Nanobody designs against a bacterial type-4 uracil-DNA glycosylase

Target, type-4 uracil-DNA glycosylase: MSFDKTWANLSETVKECQKCSLCDTRNHTVFGEGDVNAKLFFVGEAPGKDEDLSGKPFVGRAGKLLTKMIIAMGLQREDVFIANILKCRPPDNRNPSSEEIEKCVPYLKRQISIIQPKILCTLGSFATKTLLEEETPISKLRGKVYSYEGVSLVPTFHPAYLLRNASMKAKAWQDLQLVMKLLDTR

Starting nanobody, numbered sequentially along the chain: QVQLQESGGGSVQAGGSLTLSCAASGYTSSYPIMGWFRQAPGKENEGVAAISSLVDRTTYADSVKGRFTISRDNAKDTVYLRMNSLKPEDTAIYYCASLQVDFLIDETPIYWGQGTQVTVSS

All structures and binding effects described here were computed, and none was measured.

1. Three edits were made to the starting design, the initial baseline: tyrosine 31 to glycine, serine 53 to histidine and valine 55 to asparagine. The modelled interface deteriorated sharply. In the baseline, Tyr31 in CDR1 lay against target Met180 and hydrogen-bonded to Asp184. In CDR2, Ser53 grazed target Gly74, and Val55 rested on target Leu75 and Asp79. The variant could not be placed reliably. Lost nonpolar surface may have mattered, but the edits could not be separated.

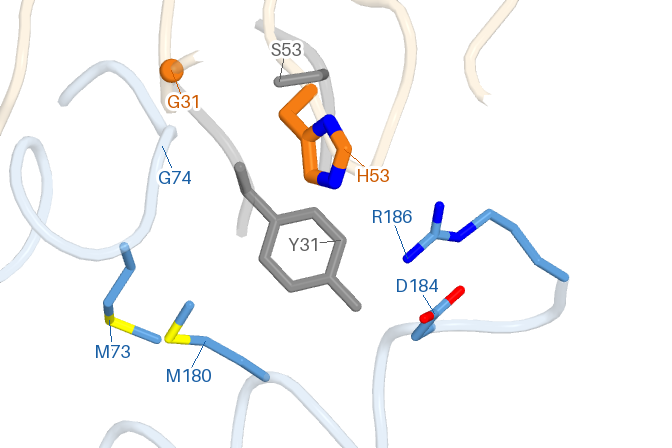
Tyrosine 31 to glycine and serine 53 to histidine, overlaid on the earlier pose near target Gly74, Met180 and Asp184, with old side chains gray, new ones orange and target residues blue. In every panel, a dashed line is a polar contact in that particular model; the text goes by what most predictions agree on, which may be fewer bonds.

2. Phenylalanine 103 to aspartate, in CDR3, ranked far worse. The ring had sat among target Leu65, Met69, Lys169 and Trp173, and with aspartate no dependable pose emerged. A short, charged side chain probably could neither fill this largely hydrophobic patch nor make up for shedding its water.

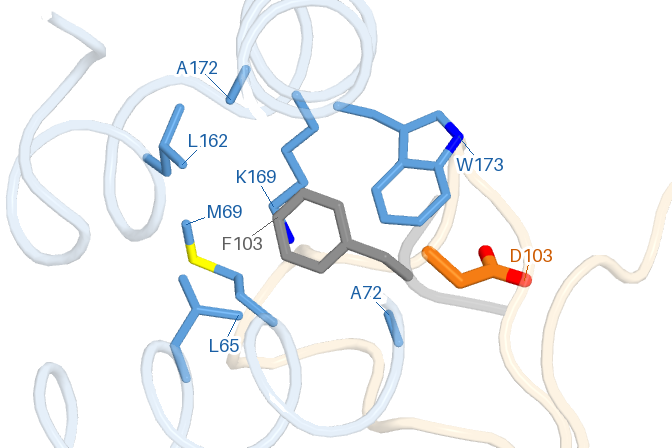
Phenylalanine 103 to aspartate, with target Leu65, Met69, Lys169 and Trp173.

3. With proline 109 to phenylalanine, in CDR3, computed binding went up. Neither residue touched the target consistently, and binder Val55 lost its contact with target Asp79, so the contacts did not explain the gain. An effect on loop shape was one possibility. This design became the baseline.

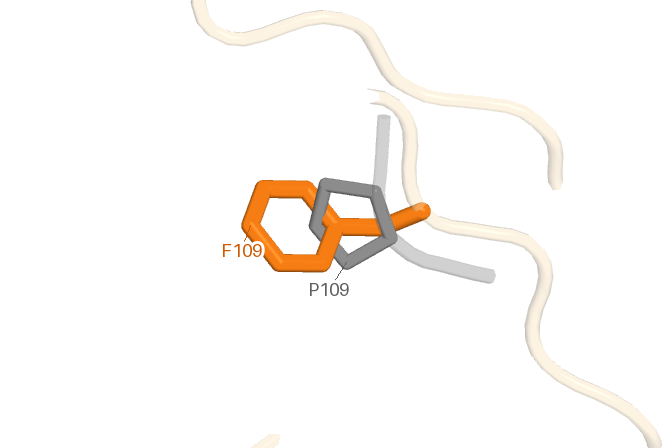
Proline 109 to phenylalanine, with no target residue close enough to draw.

4. This design combined tyrosine 31 to asparagine, leucine 54 to isoleucine and valine 55 to glycine. It was far inferior by the score. Asn31 and Gly55 made no lasting target contacts. Leu54 in CDR2 had nestled against target Leu75, Met180 and Leu183, whereas Ile54 only brushed Leu183 and Asp184. Binder Ser52 also lost its hydrogen bond to target Asp79. Packing thinned at all three positions, which plausibly accounted for the drop.

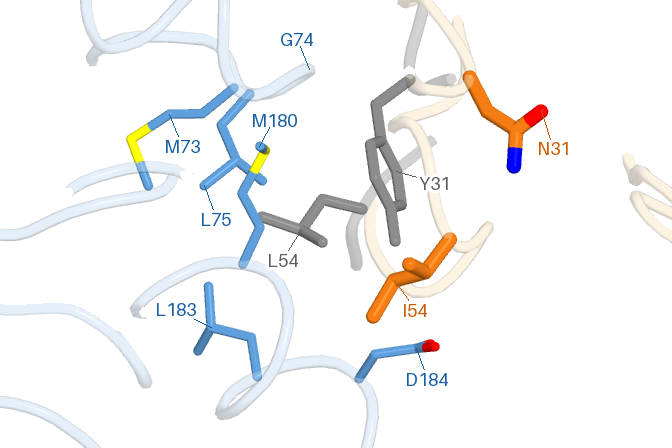
Leucine 54 to isoleucine and tyrosine 31 to asparagine, with target Leu75, Met180, Leu183 and Asp184.

5. Together, tyrosine 31 to valine, leucine 54 to lysine and phenylalanine 103 to tryptophan were expected to reduce affinity. Val31 touched target Gly74 instead of Met180 and Asp184. Lys54 gave up target Leu183 but formed a salt bridge with Asp184. Trp103 kept the old ring's partners, added target Lys68 and Leu162, and hydrogen-bonded with Lys169. The new polar contacts may not have repaid the packing lost at 31 and 54, and the baseline stood.

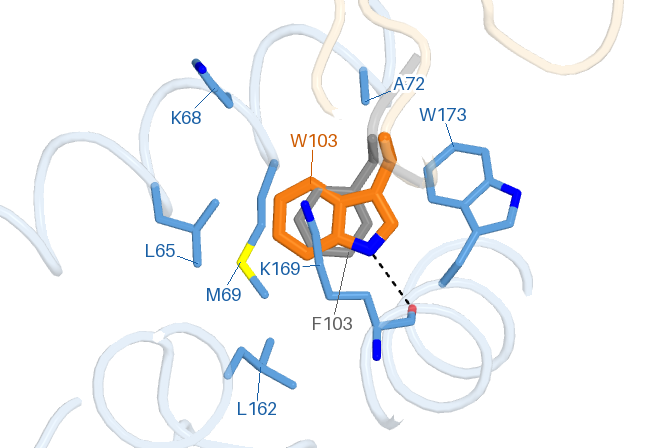
Phenylalanine 103 to tryptophan, with target Leu65, Lys68, Met69, Leu162, Lys169 and Trp173.

6. The edits were tyrosine 31 to histidine, leucine 54 to valine and valine 101 to methionine. Computed binding fell steeply. Val101 in CDR3 had lain against target Lys68, Ile71 and Ala72, while Tyr31 and Leu54 had shared target Met180. The variant's position on the target was uncertain, leaving no new contacts to interpret and no single edit to blame.

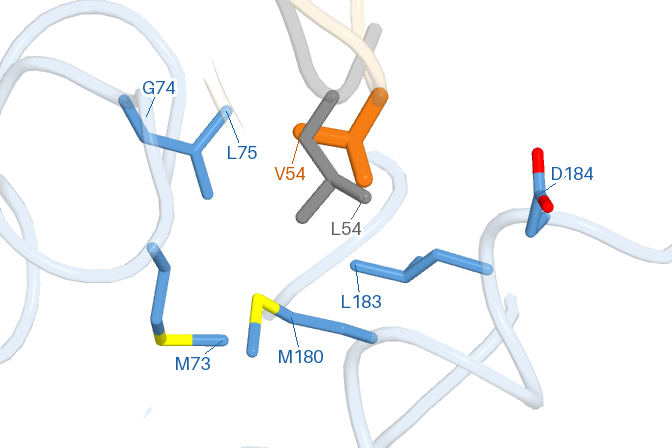
Leucine 54 to valine, with target Leu75, Met180 and Leu183.

7. CDR3 received phenylalanine 103 to tryptophan, leucine 104 to alanine and aspartate 106 to tyrosine. The design ranked much worse and had no trustworthy pose. Leu104 had covered target Lys169, Ala170 and Trp173, and Asp106 had formed a salt bridge with target Lys68. Since tryptophan had been accommodated in design 5, the shortened side chain at 104 and the lost charge at 106 were plausible causes, though neither was isolated.

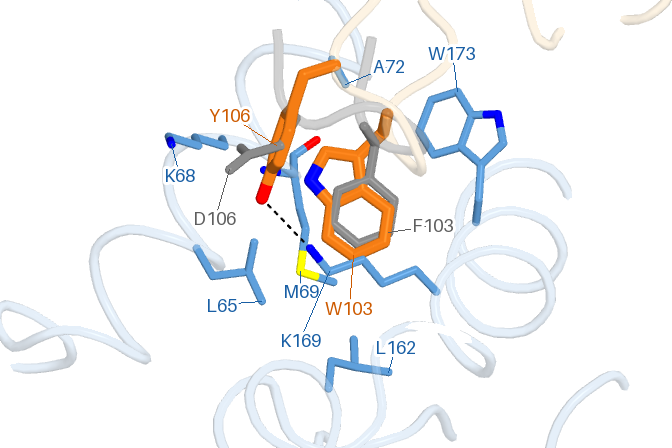
Phenylalanine 103 to tryptophan and aspartate 106 to tyrosine, with target Leu65, Lys68, Met69 and Trp173.

8. On its own, leucine 54 to isoleucine made the modelled interface deteriorate. Ile54 still reached target Met180 and Leu183 but no longer Leu75. The two side chains are isomers, so shape was the likely issue: isoleucine branches nearer the backbone and places its bulk differently.

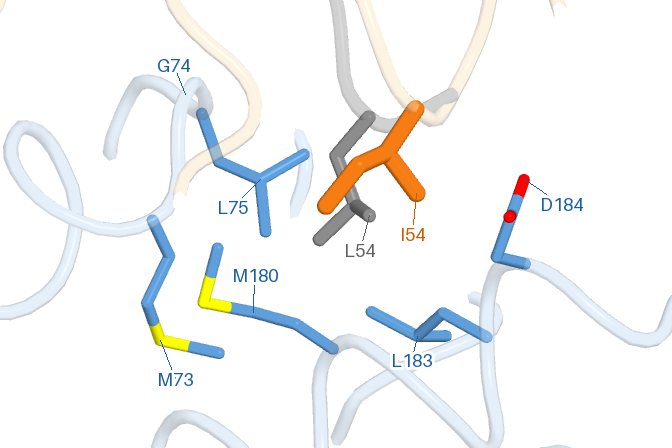
Leucine 54 to isoleucine, with target Leu75, Met180 and Leu183.

9. Serine 29 to tyrosine, tyrosine 31 to asparagine and valine 55 to isoleucine left computed binding about level. Ser29 in CDR1 had skimmed target Ala72, and Tyr29 found no regular partner. Asn31 lost the hydrogen bond to target Asp184 and only grazed Met73, Gly74 and Met180. Ile55 kept target Leu75 and also reached Asp79, perhaps offsetting that loss. Tyr31 thus appeared dispensable in this combination, but the edits were not retained.

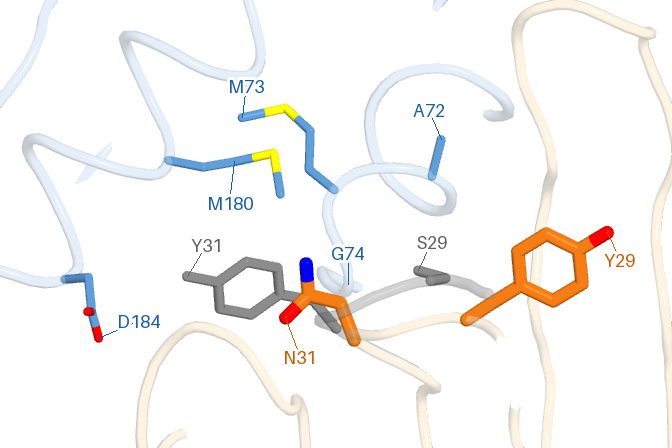
Tyrosine 31 to asparagine and serine 29 to tyrosine, with target Ala72, Met73, Gly74, Met180 and Asp184.

10. This design carried serine 30 to tyrosine, valine 101 to tyrosine and threonine 108 to lysine. It was superior by the score and became the baseline. Tyr30 lay against target Trp173, where serine had made no stable contact. Tyr101 met the same target residues as valine, Lys68, Ile71 and Ala72, with a broader side chain. Lys108 lost threonine's faint touch on target Lys68. Elsewhere, binder Asn74 and Asp77 engaged target Arg186, and Val55 regained target Asp79. Binder Ile33 and Leu54 left target Leu75, and Ser52 lost its hydrogen bond to target Asp79. Added aromatic packing was a reasonable explanation, but this design could not apportion the credit.

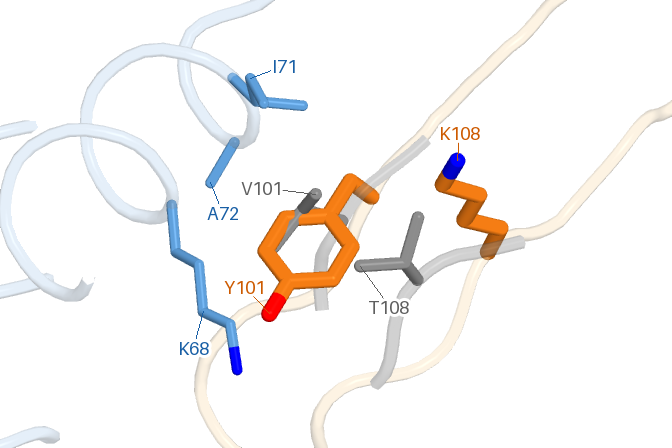
Valine 101 to tyrosine and threonine 108 to lysine, with target Lys68, Ile71 and Ala72.

11. Leucine 54 to isoleucine, made on the new baseline, was expected to reduce affinity greatly. Ile54 kept target Met180 and Leu183 and exchanged Asp184 for Leu75, while binder Phe103 traded target Ala72 for Leu65. These swaps did not explain the size of the drop. Isoleucine had now fared worse both with and without the Leu75 contact, suggesting that leucine's shape mattered more than any one partner.

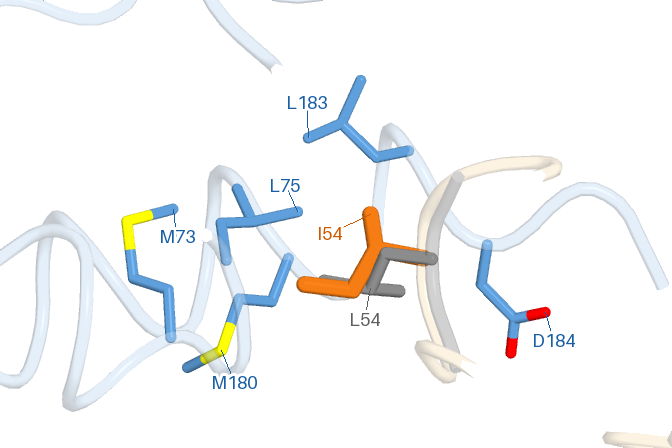
Leucine 54 to isoleucine, with target Leu75, Met180, Leu183 and Asp184.

12. When tyrosine 101 to valine restored the original residue, the modelled interface deteriorated markedly. Valine held target Ala72 but lost Lys68 and Ile71. CDR1 changed too: Tyr30 moved from target Trp173 to Met180, and Tyr31 lost target Met180 and Asp184. This single edit showed that Tyr101 mattered in this baseline, possibly because its ring both covered the target helix and steadied the wider pose.

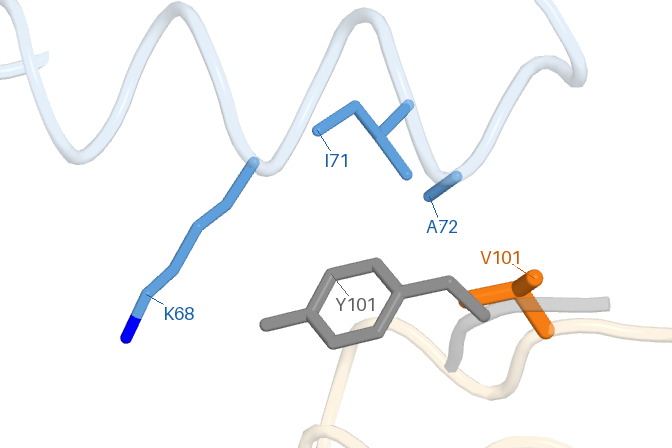
Tyrosine 101 to valine, with target Lys68, Ile71 and Ala72.

13. Tyrosine 30 to alanine was paired with arginine 57 to tyrosine, and the design ranked worse. Ala30 no longer reached target Trp173. Arg57 in CDR2 had lain along target Gln76 and Asp79 and formed a salt bridge with the latter, whereas neutral Tyr57 merely rested on Asp79. The binder's links to target Arg186 also disappeared, although Ser52 and Leu54 recovered earlier contacts. Either the missing ring or the missing charge could have been responsible.

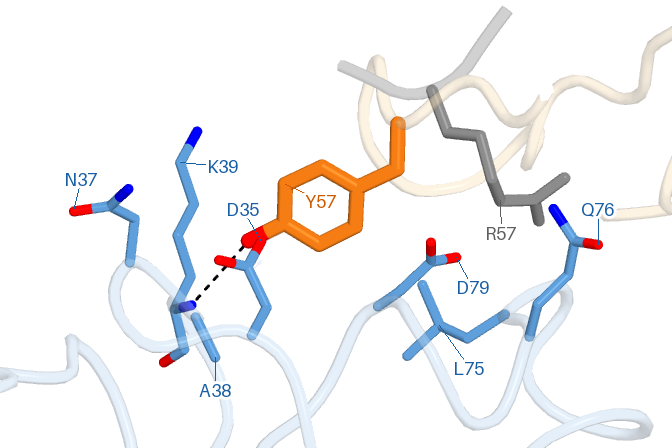
Arginine 57 to tyrosine, with target Asp35, Gln76 and Asp79.

14. Two CDR3 edits, leucine 99 to isoleucine and leucine 104 to isoleucine, were expected to enhance affinity. Position 99 had no persistent target contact before or after. Leu104 had touched target Lys169 and Trp173, while Ile104 touched Lys169 and Ala170. Binder Phe103 gained target Leu65, and the links to target Arg186 were lost. A better-seated CDR3 might have produced the gain, though neither edit was tested alone. Both were carried into the baseline.

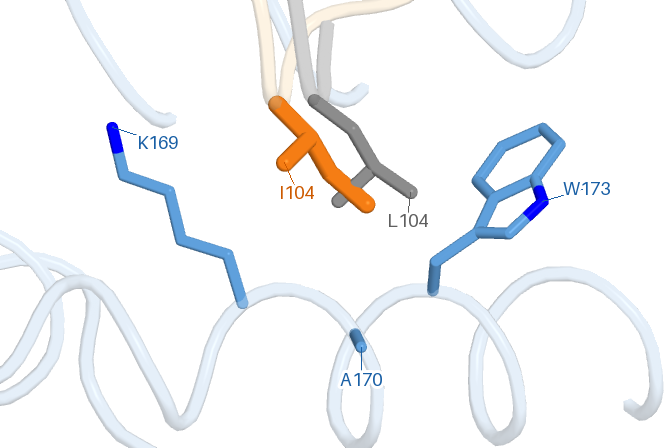
Leucine 104 to isoleucine, with target Lys169, Ala170 and Trp173.

15. With tyrosine 31 to asparagine, valine 55 to glycine and glutamine 100 to arginine, computed binding went down substantially. Asn31 preserved a hydrogen bond to target Asp184 but not the ring's packing against Met180 and Asp184. Gly55 lost target Leu75 and Asp79, and neither residue at 100 engaged the target. Because Asn31 had been tolerated in design 9, glycine was the likelier cause.

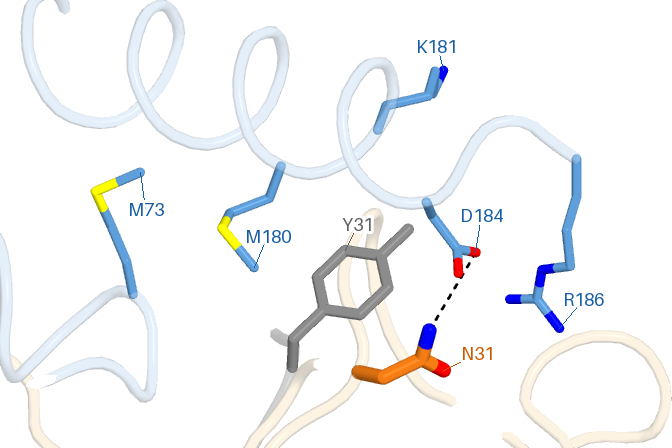
Tyrosine 31 to asparagine, with target Met180 and Asp184.

16. Valine 55 to glycine, as a single edit, ranked far worse. The contacts with target Leu75 and Asp79 vanished, and binder Tyr31 lost target Met180. Binder Ser53 gained packing and a backbone hydrogen bond with target Gly74, evidently too little to compensate. Glycine probably left nonpolar surface uncovered and may have loosened CDR2, consistent with designs 4 and 15.

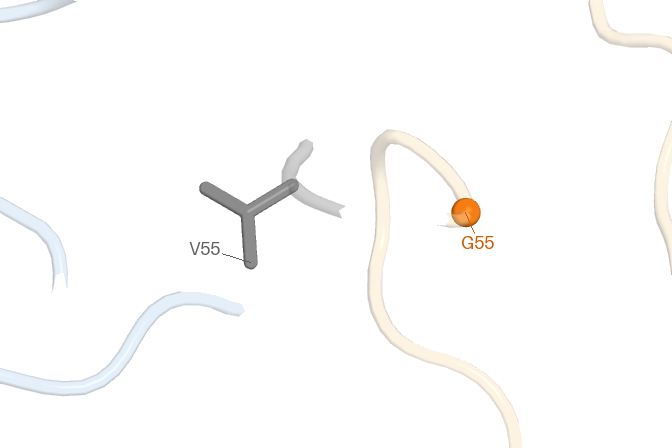
Valine 55 to glycine, with the old binder overlaid on the new pose and no target residue close enough to draw.

The best design was design 14, which ranked far better than the start and had a confidently predicted interface. It carried serine 30 to tyrosine, leucine 99 to isoleucine, valine 101 to tyrosine, leucine 104 to isoleucine, threonine 108 to lysine and proline 109 to phenylalanine.

Final nanobody: QVQLQESGGGSVQAGGSLTLSCAASGYTSYYPIMGWFRQAPGKENEGVAAISSLVDRTTYADSVKGRFTISRDNAKDTVYLRMNSLKPEDTAIYYCASIQYDFIIDEKFIYWGQGTQVTVSS

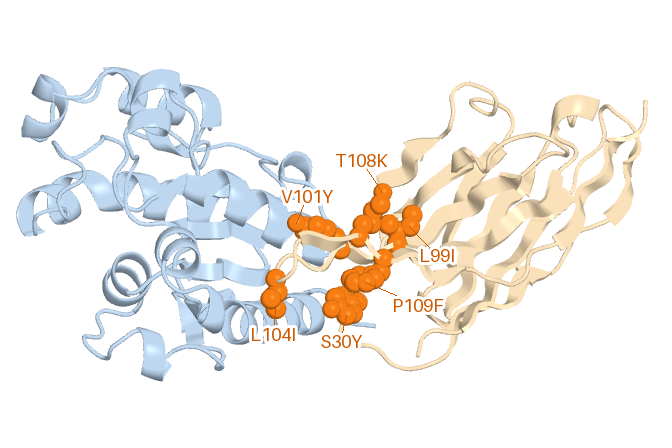
The whole final complex, with the target pale blue, the binder pale orange and side chains that differ from the start as orange spheres.

The predictions favored a binder that covered the target's helices and the loop around Gly74 with well-fitted nonpolar side chains. Single edits gave the firmest support to four binder positions. Position 103 favored an aromatic ring among target Leu65, Met69, Lys169 and Trp173, and position 101 favored tyrosine over target Lys68, Ile71 and Ala72. Position 54 preferred leucine against target Met180 and Leu183. Position 55 called for a side chain against target Leu75 and Asp79, with valine retained and isoleucine apparently tolerated. Binder Phe109 also helped, without any steady target contact.

Evidence from combined edits was less certain. It favored binder Tyr30 on target Trp173, Ile104 beside target Lys169 and Ala170, and salt bridges from Arg57 to target Asp79 and from Asp106 to target Lys68. Binder Tyr31 contacted target Met180 and Asp184 but was not shown to be essential. The predictions argued against aspartate at 103, glycine at 55, isoleucine at 54 and a return to valine at 101 in the final setting, and against judging a design by its added contacts alone.